# Side-chain replacements in a minibinder against quinol monooxygenase YgiN

The target is the quinol monooxygenase YgiN from Jiangella, and the binder is a 92-residue helical miniprotein.

Target sequence: MSEPFIFVSNHRVKEGRLEELCRLCREYADFVEANEPRAMGFRLSIDDDGPRLSHIIVQPDAAAMDEHLKMAHERIGAALELVDTTSVEVYGQPGPLLAEALRHNADMGVPVAIASERLGGFARPVAA

Starting binder sequence: MKEETEKKIEELLEKLKNTDDIEEAKKIAKELVKVLKGAKFIPESLAEKVLEVVRHVRKKYANNPDNQELPSSLYQASMYALILLIIIKEKQ

Folding the sequences together gives this model.
């Protein structure tokens, strides 16, 4: 059984772009729900004191995360134009595509943390 | 034609590398983002060149107190170039 893979990023919303971002995020989440059946969890949230956008993805494995990058790249790009990324955290061993994206983020000065050593945990399948 | 898009990207990269005016660099980086966002395909070597030039320019202005506009545009250009490179490698 594949080890759960968790991706977390945080973003500062650019001045004047919050309403547009919220609309794009709702569309993005709908797209992922409709088109990425392997994704185990997907959350986009704006903090109450705003504006900070938090993006959390739970995948069954690193390959599913790489497929997300391929399938959703247009929506990811559109959302990234409206924010400045302030941190990225990965729990698991990233696949080749995400690893390149993480290196790119680090090269641009974004704090990146990769916690690939698993001390324990589980992901429970949803019962039908 | 994809060849026209490639020539435009190469032109923008050369201008971006050679300018010493941060306000001009901001304008060039925004245009580079626009062109890369609209591209469906570019040669692998060109995508890698975008990543290299953007990294270099980010370092060139690293000690300049500025708003986040230039770093943000450089980040976006690199992200679109990375996406294009990923698509290219997937086809291989």
């Amino acid at each position: 059984m594949s080890e759960p893979f968790i991706f977390v990023s945080n973003h500062r919303v650019k001045e004047g772009r919050l309403e547009e971002l919220c609309r794009l995020c709702r569309e993005y989440a709908d797209f992922v729900e409709a088109n990425e059946p392997r994704a185990m969890g997907f959350r986009l949230s704006i903090d109450d004191d705003g504006p900070r956008l938090s993006h959390i993805i739970v995948q069954p494995d690193a390959a599913a995360m790489d497929e997300h990058l391929k399938m959703a790249h247009e929506r990811i790009g559109a959302a990234l134009e409206l924010v400045d990324t302030t941190s990225v955290e990965v729990y698991g061993q990233p696949g080749p595509l995400l690893a390149e994206a993480l290196r790119h983020n680090a090269d641009m000065g974004v704090p990146v943390a990769i916690a690939s050593e698993r001390l324990g945990g589980f992901a429970r399948p949803v019962a039908a | 034609m994809k060849e026209e898009t490639e020539k435009k990207i190469e032109e923008l990269l050369e201008k971006l590398k050679n300018t010493d005016d941060i306000e001009e660099a901001k304008k060039i980086a925004k245009e580079l983002v626009k062109v890369l966002k609209g591209a469906k395909f570019i040669p692998e070597s060109l995508a890698e060149k975008v990543l290299e030039v953007v990294r270099h320019v980010r370092k060139k202005y690293a000690n300049n107190p500025d708003n986040q506009e230039l770093p943000s545009s450089l980040y976006q250009a690199s992200m679109y170039a990375l996406i294009l490179l990923i698509i290219i490698k997937e086809k291989q």

The site is formed mainly by two helical stretches of the target, Leu69 to Glu81 and Leu97 to Met108, where nonpolar surface lies among charged side chains. The starting binder meets it with helices 3 and 4, while its Lys37 in helix 2 pairs with target Glu81. All structures and outcomes here are computed predictions, not laboratory measurements.

## Trial 1: L74Y/Q76P

In binder helix 4, Leu74 grazes target Met108, while Gln76 packs against target Leu80 and Glu81 and hydrogen-bonds to the Leu80 backbone. There is reason to expect that L74Y/Q76P weakens binding. No reliable pose emerges. Proline cannot donate that bond and tends to disrupt helices, making it a plausible but untested cause.

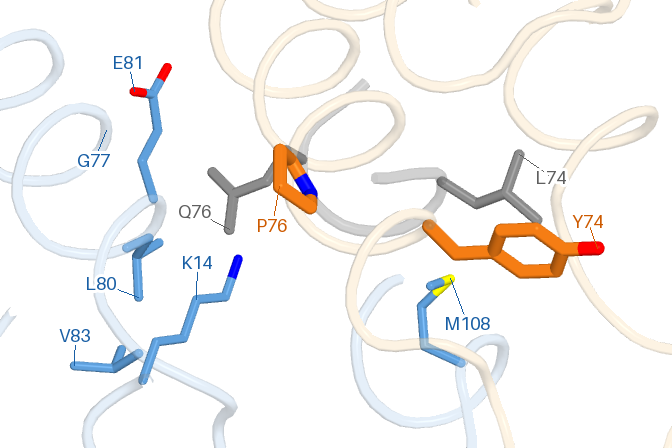
Q76P and L74Y near target Leu80, Glu81 and Met108, with old side chains gray, new ones orange and target residues blue. In every panel, a dashed line is a polar contact in that particular model; the description keeps to bonds found in a majority of the models.

## Trial 2: V54Y/R55T/S78Y

Binder Val54 in helix 3 rests on target Met108, which binder Ser78 in helix 4 only brushes. Binder Arg55 forms a salt bridge with target Asp107. The variant's modelled interface is likely worse than that of the best design so far. Its placement is uncertain; threonine forfeits the charge pair, and two tyrosines may crowd the methionine.

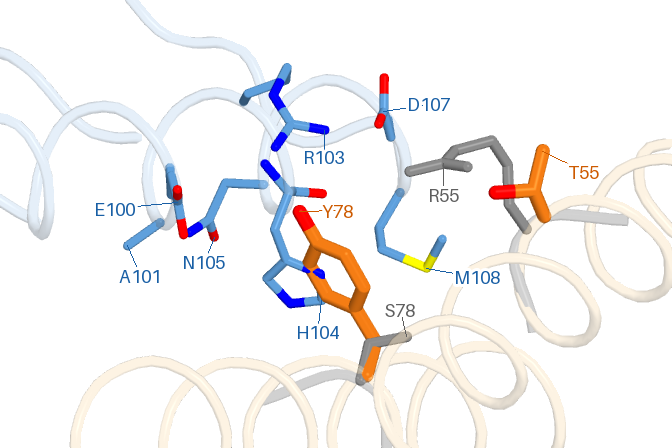
R55T and S78Y, laid onto the earlier design's pose, near target His104, Asp107 and Met108.

## Trial 3: R58Y

Arg58 in binder helix 3 packs against target Met108 and hydrogen-bonds to its backbone. R58Y is predicted to leave affinity about unchanged. Tyrosine reproduces both contacts, suggesting that the positive charge is dispensable. The starting design stays in place.

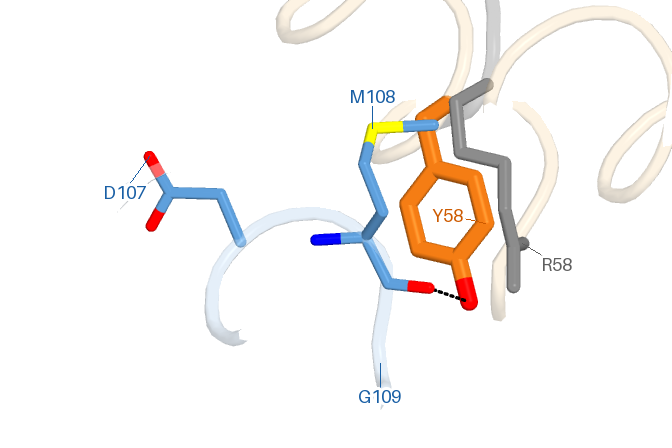
R58Y near target Asp107, Met108 and Gly109.

## Trial 4: S78Q/K89W/E90Y

Binder Ser78 lightly touches target Met108. Farther along helix 4, Lys89 and Glu90 form salt bridges with target Glu100 and Lys70, respectively. Weaker binding is expected from these replacements. The model finds no convincing pose, perhaps because bulky aromatics replace two charge pairs at once.

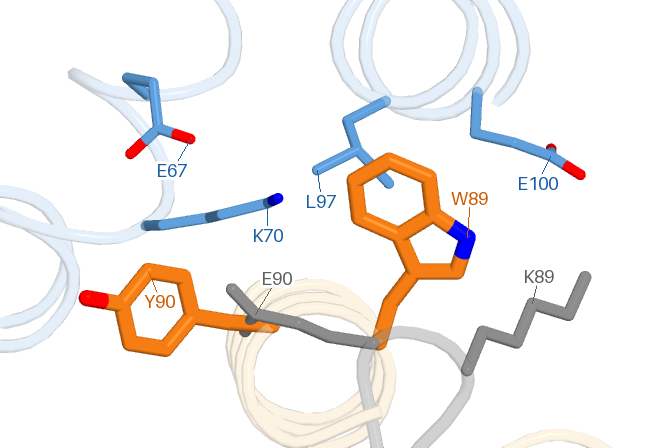
E90Y and K89W near target Lys70, Leu97 and Glu100.

## Trial 5: L74N/E90S

Binder Leu74 lies at the edge of target Met108, and binder Glu90 pairs with target Lys70. The computed interface is likely poorer than that of the best design so far, and the pose is unresolved. Serine gives up the salt bridge, while asparagine, a poor helix former, may unsettle helix 4.

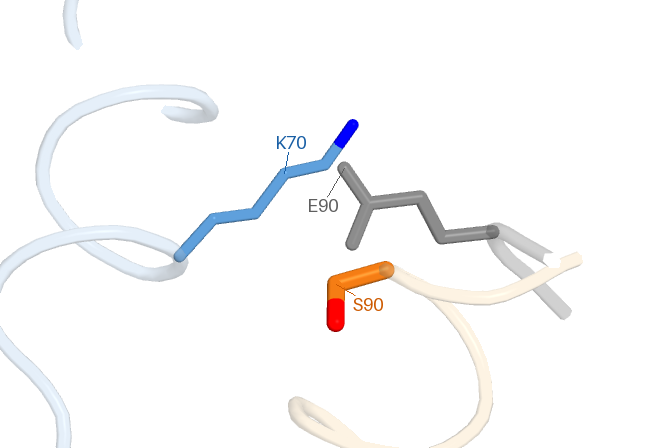
E90S near target Lys70.

## Trial 6: M79Q

Met79 in binder helix 4 packs against target Gly77 and Leu80. M79Q boosts predicted affinity and is carried forward. Gln79 keeps only the Leu80 contact, while binder Tyr75 shifts from target Met108 toward Thr85 and Val110, hydrogen-bonding to Thr85. The gain may come from this rearrangement more than from glutamine's own contacts.

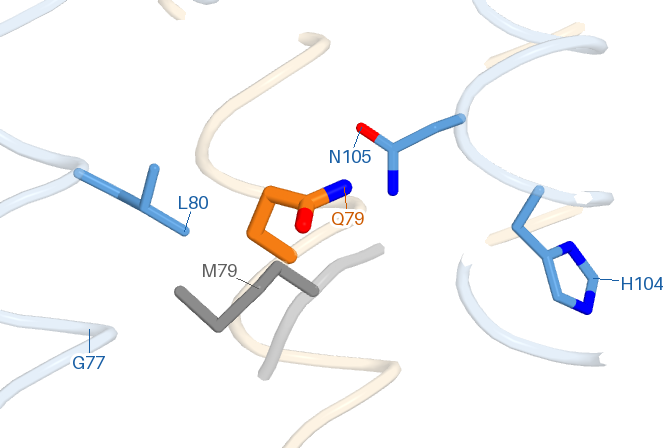
M79Q near target Gly77, Leu80, His104 and Asn105.

## Trial 7: R55K

Binder Arg55 packs against target Asp107 and forms a salt bridge with it. There is reason to expect that R55K strengthens binding, and it is retained. Lysine preserves both interactions, and binder Tyr75 regains target Met108. The slimmer cation may let neighbouring side chains settle more closely.

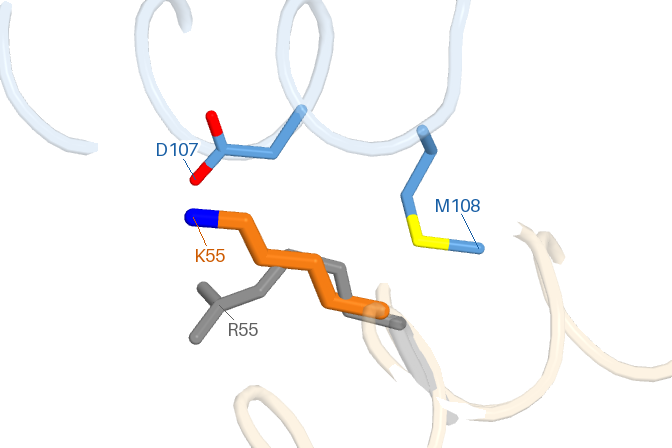
R55K near target Asp107 and Met108.

## Trial 8: Y75H/S78L

Binder Tyr75 hydrogen-bonds to target Thr85 and Asn105 and packs against Thr85, Met108 and Val110. Binder Ser78 now also rests on target Met108. The modelled interface is likely far worse than that of the best design so far. No dependable pose remains, possibly because the shorter histidine cannot span the tyrosine's partners.

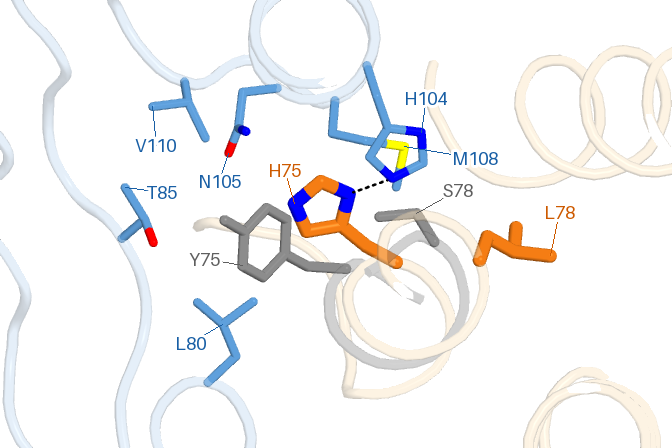
Y75H and S78L near target Thr85, Asn105, Met108 and Val110.

## Trial 9: E48Y/Y75H/S78L

The same pair is combined with a replacement at Glu48 in binder helix 3, which has no persistent target contact. The combination raises predicted affinity, and all three replacements are kept.

Tyr48 packs against target Glu100 and hydrogen-bonds to it. His75 bonds to target Asn105 and touches Met108, while Leu78 covers target His104 and Met108. Only E48Y separates this variant from trial 8, so it accounts for the reversal in this background. It probably anchors helix 3 by putting a hydrogen-bond donor in place of an acid near the target's carboxylate.

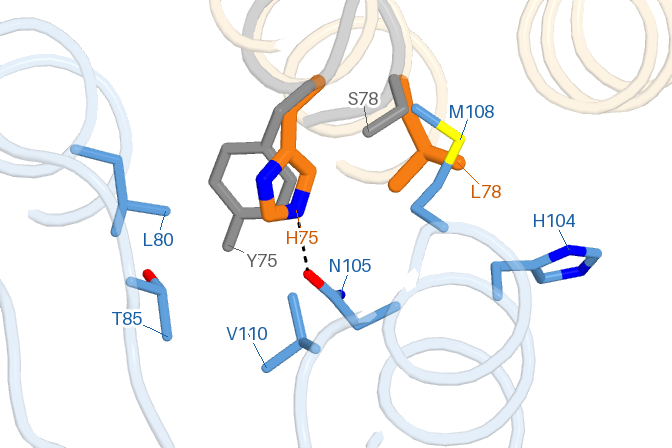
Y75H and S78L near target His104, Asn105 and Met108.

## Trial 10: L51I/Q79M/I86D

Leu51 in binder helix 3 packs against target His104. In helix 4, Gln79 touches target Leu80 and now hydrogen-bonds to Asn105, while Ile86 lies against target Leu69 and Lys70. Much weaker binding is expected from this variant.

Ile51 loses steady contact, Met79 lies against target Leu69 and Leu97, and Asp86 forms a salt bridge with target Lys70. That charge pair apparently cannot offset the lost packing and hydrogen bond, though no replacement can be singled out.

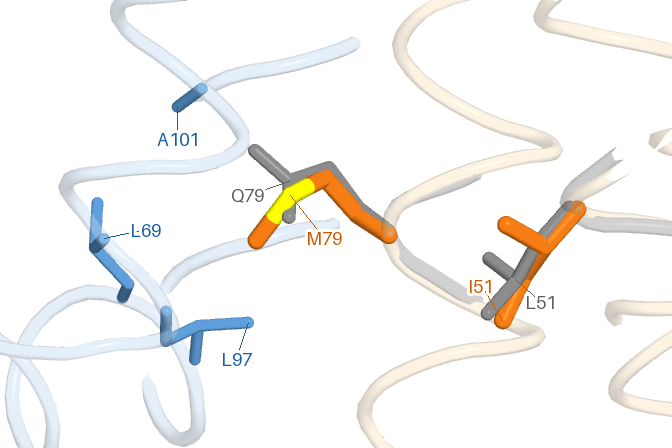
Q79M and L51I near target Leu69, Leu97 and Ala101, with the old binder laid onto the new pose.

## Trial 11: E52Q/Q68L/L78Y

Binder Glu52 skims target His104, Gln68 has no lasting contact, and Leu78 packs against target His104 and Met108. The computed interface is likely far poorer than that of the best design so far, with no credible pose. Tyrosine may be too large at position 78, although here, as in trial 2, other replacements accompany it.

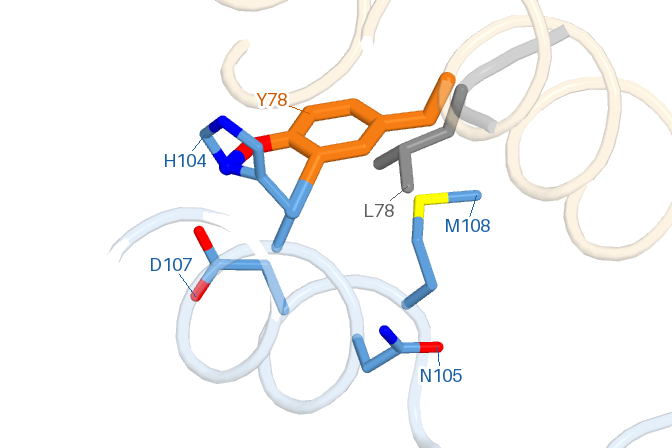
L78Y near target His104, Asn105, Asp107 and Met108.

## Trial 12: R58M/L85Q/K89E

Binder Arg58 packs against target Met108. In helix 4, Leu85 grazes target Glu100, with which Lys89 forms a salt bridge. These replacements severely compromise predicted affinity. The binder cannot be placed reliably, and repulsion between its Glu89 and target Glu100 is one possible contributor.

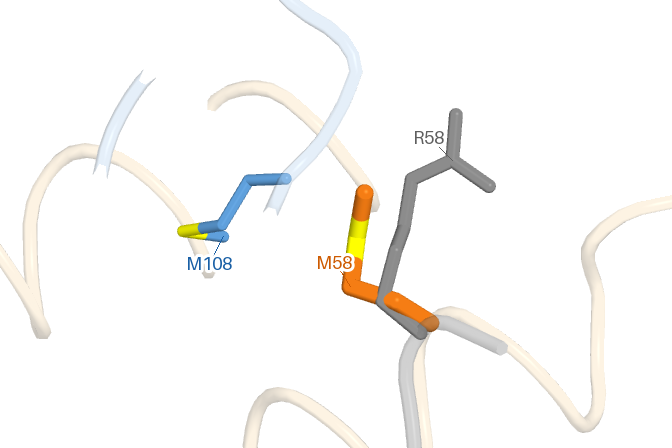
R58M near target Met108.

## Trial 13: L85Q

This trial changes only binder Leu85, at the fringe of target Glu100. There is reason to expect that L85Q greatly weakens binding, so it could also explain much of trial 12. Gln85 touches Glu100 just as lightly, but binder Tyr48 no longer packs there, and binder Lys89 gains contact with target Leu97. Leucine may support the arrangement around Tyr48, though these small changes hardly explain so large a loss.

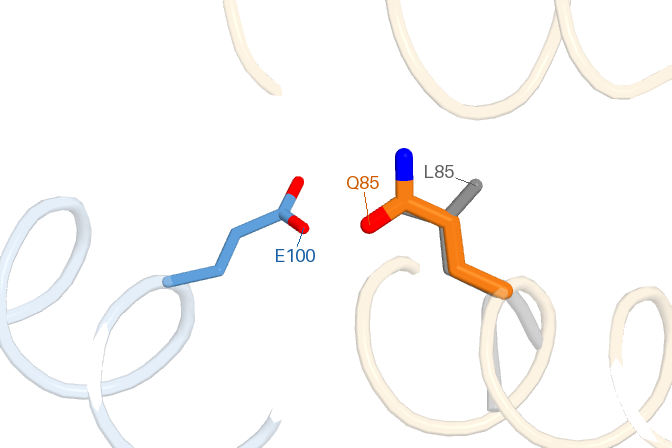
L85Q near target Glu100.

## Trial 14: Y80E/I87Q/E90R

In binder helix 4, Tyr80 hydrogen-bonds to target Glu81, Ile87 packs against target His73, and Glu90 now only brushes target Lys70. The modelled interface is likely much worse than that of the best design so far. No trustworthy pose results. Glu80 and Arg90 would each face a like charge, and glutamine removes a nonpolar contact.

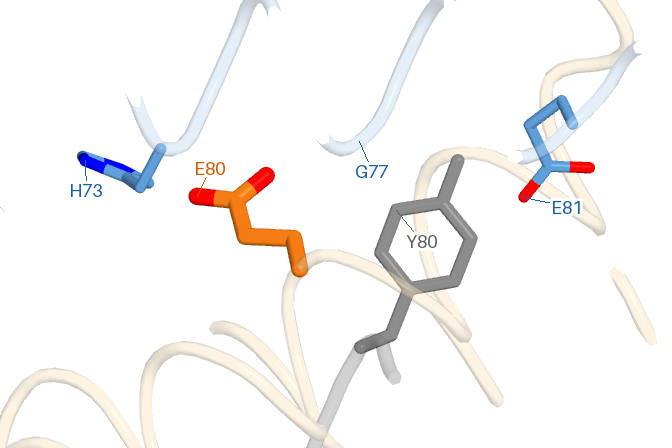
Y80E near target His73, Gly77 and Glu81.

## Trial 15: R58Y/E90A

Binder Arg58 rests on target Met108 without its original backbone hydrogen bond, and binder Glu90 scarcely reaches target Lys70. R58Y/E90A improves predicted affinity, and both are carried forward.

Tyr58 restores the bond to the Met108 backbone, and Ala90 packs against Lys70. Binder His75 switches its hydrogen bond from target Asn105 to that same backbone, while binder Lys89 loses its salt bridge. Closer engagement of Met108 may explain the gain, but R58Y was neutral in the starting design and neither replacement is isolated here.

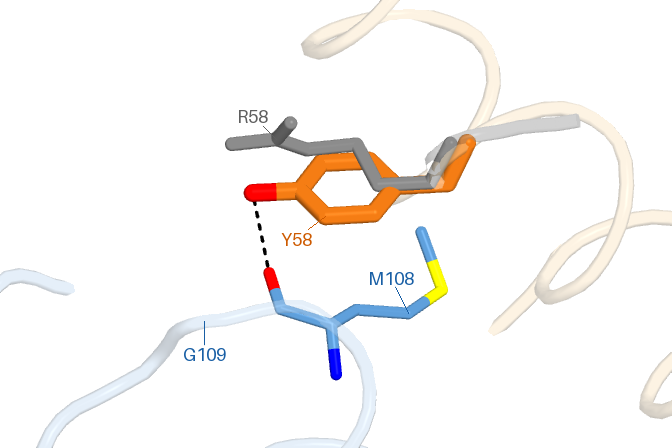
R58Y near target Met108 and Gly109.

## Trial 16: A47I/K59Y/P71I

Binder Ala47 in helix 3 and Pro71 in helix 4 lack steady target contacts, while Lys59 in helix 3 just reaches target Asp107. Stronger binding is expected, and all three replacements are kept.

Tyr59 hydrogen-bonds to the Asp107 backbone, and binder Gln76 gains a bond to target Lys14. Neither new isoleucine makes steady contact, but they may steady the binder's helices, so Tyr59 cannot take sole credit.

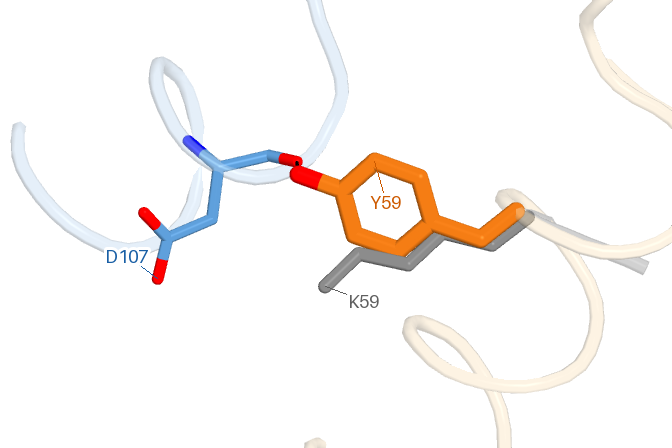
K59Y near target Asp107.

## The resulting design

The best design overall carries A47I/E48Y/R55K/R58Y/K59Y/P71I/Y75H/S78L/M79Q/E90A. Its interface is confidently modelled, and it is predicted to bind far better than the starting design.

Final binder sequence: MKEETEKKIEELLEKLKNTDDIEEAKKIAKELVKVLKGAKFIPESLIYKVLEVVKHVYYKYANNPDNQELISSLHQALQYALILLIIIKAKQ

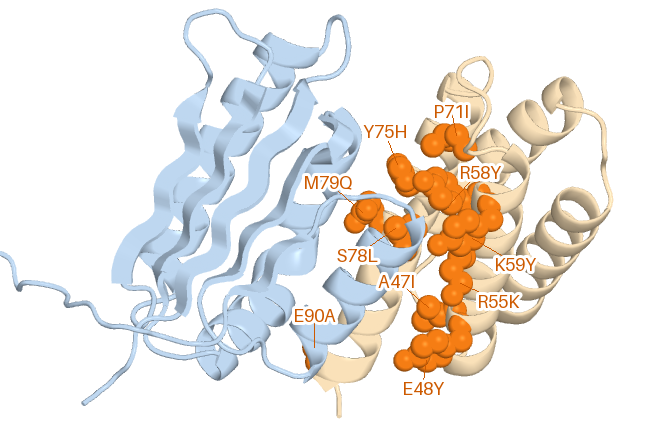
The final complex, with the target pale blue, the binder pale orange and side chains that differ from the start as orange spheres.

## What this target wants from a binder

The predictions favor enclosing target Met108 and His104 with medium-sized nonpolar side chains at binder positions 51, 54 and 78. Around them, they favor hydrogen-bond donors: Tyr58, Tyr59 and His75 for the target backbone at Asp107 and Met108, Gln79 for target Asn105, and Tyr48 for target Glu100. His75 and Leu78 are favored only together with Tyr48.

Along the target's other helical stretch, the favored design places binder Ile83, Ile86, Ile87 and the small Ala90 against target Leu69, Lys70, His73 and Gly77. Binder Lys55 pairs with target Asp107, while Lys37 and Tyr80 meet target Glu81.

The clearest replacement to avoid is glutamine for binder Leu85, despite that residue's modest contact. On the weaker evidence of combined replacements, the predictions also disfavor proline at 76, tyrosine at 78, aspartate at 86, and like charges facing target Lys70, Glu81 or Glu100.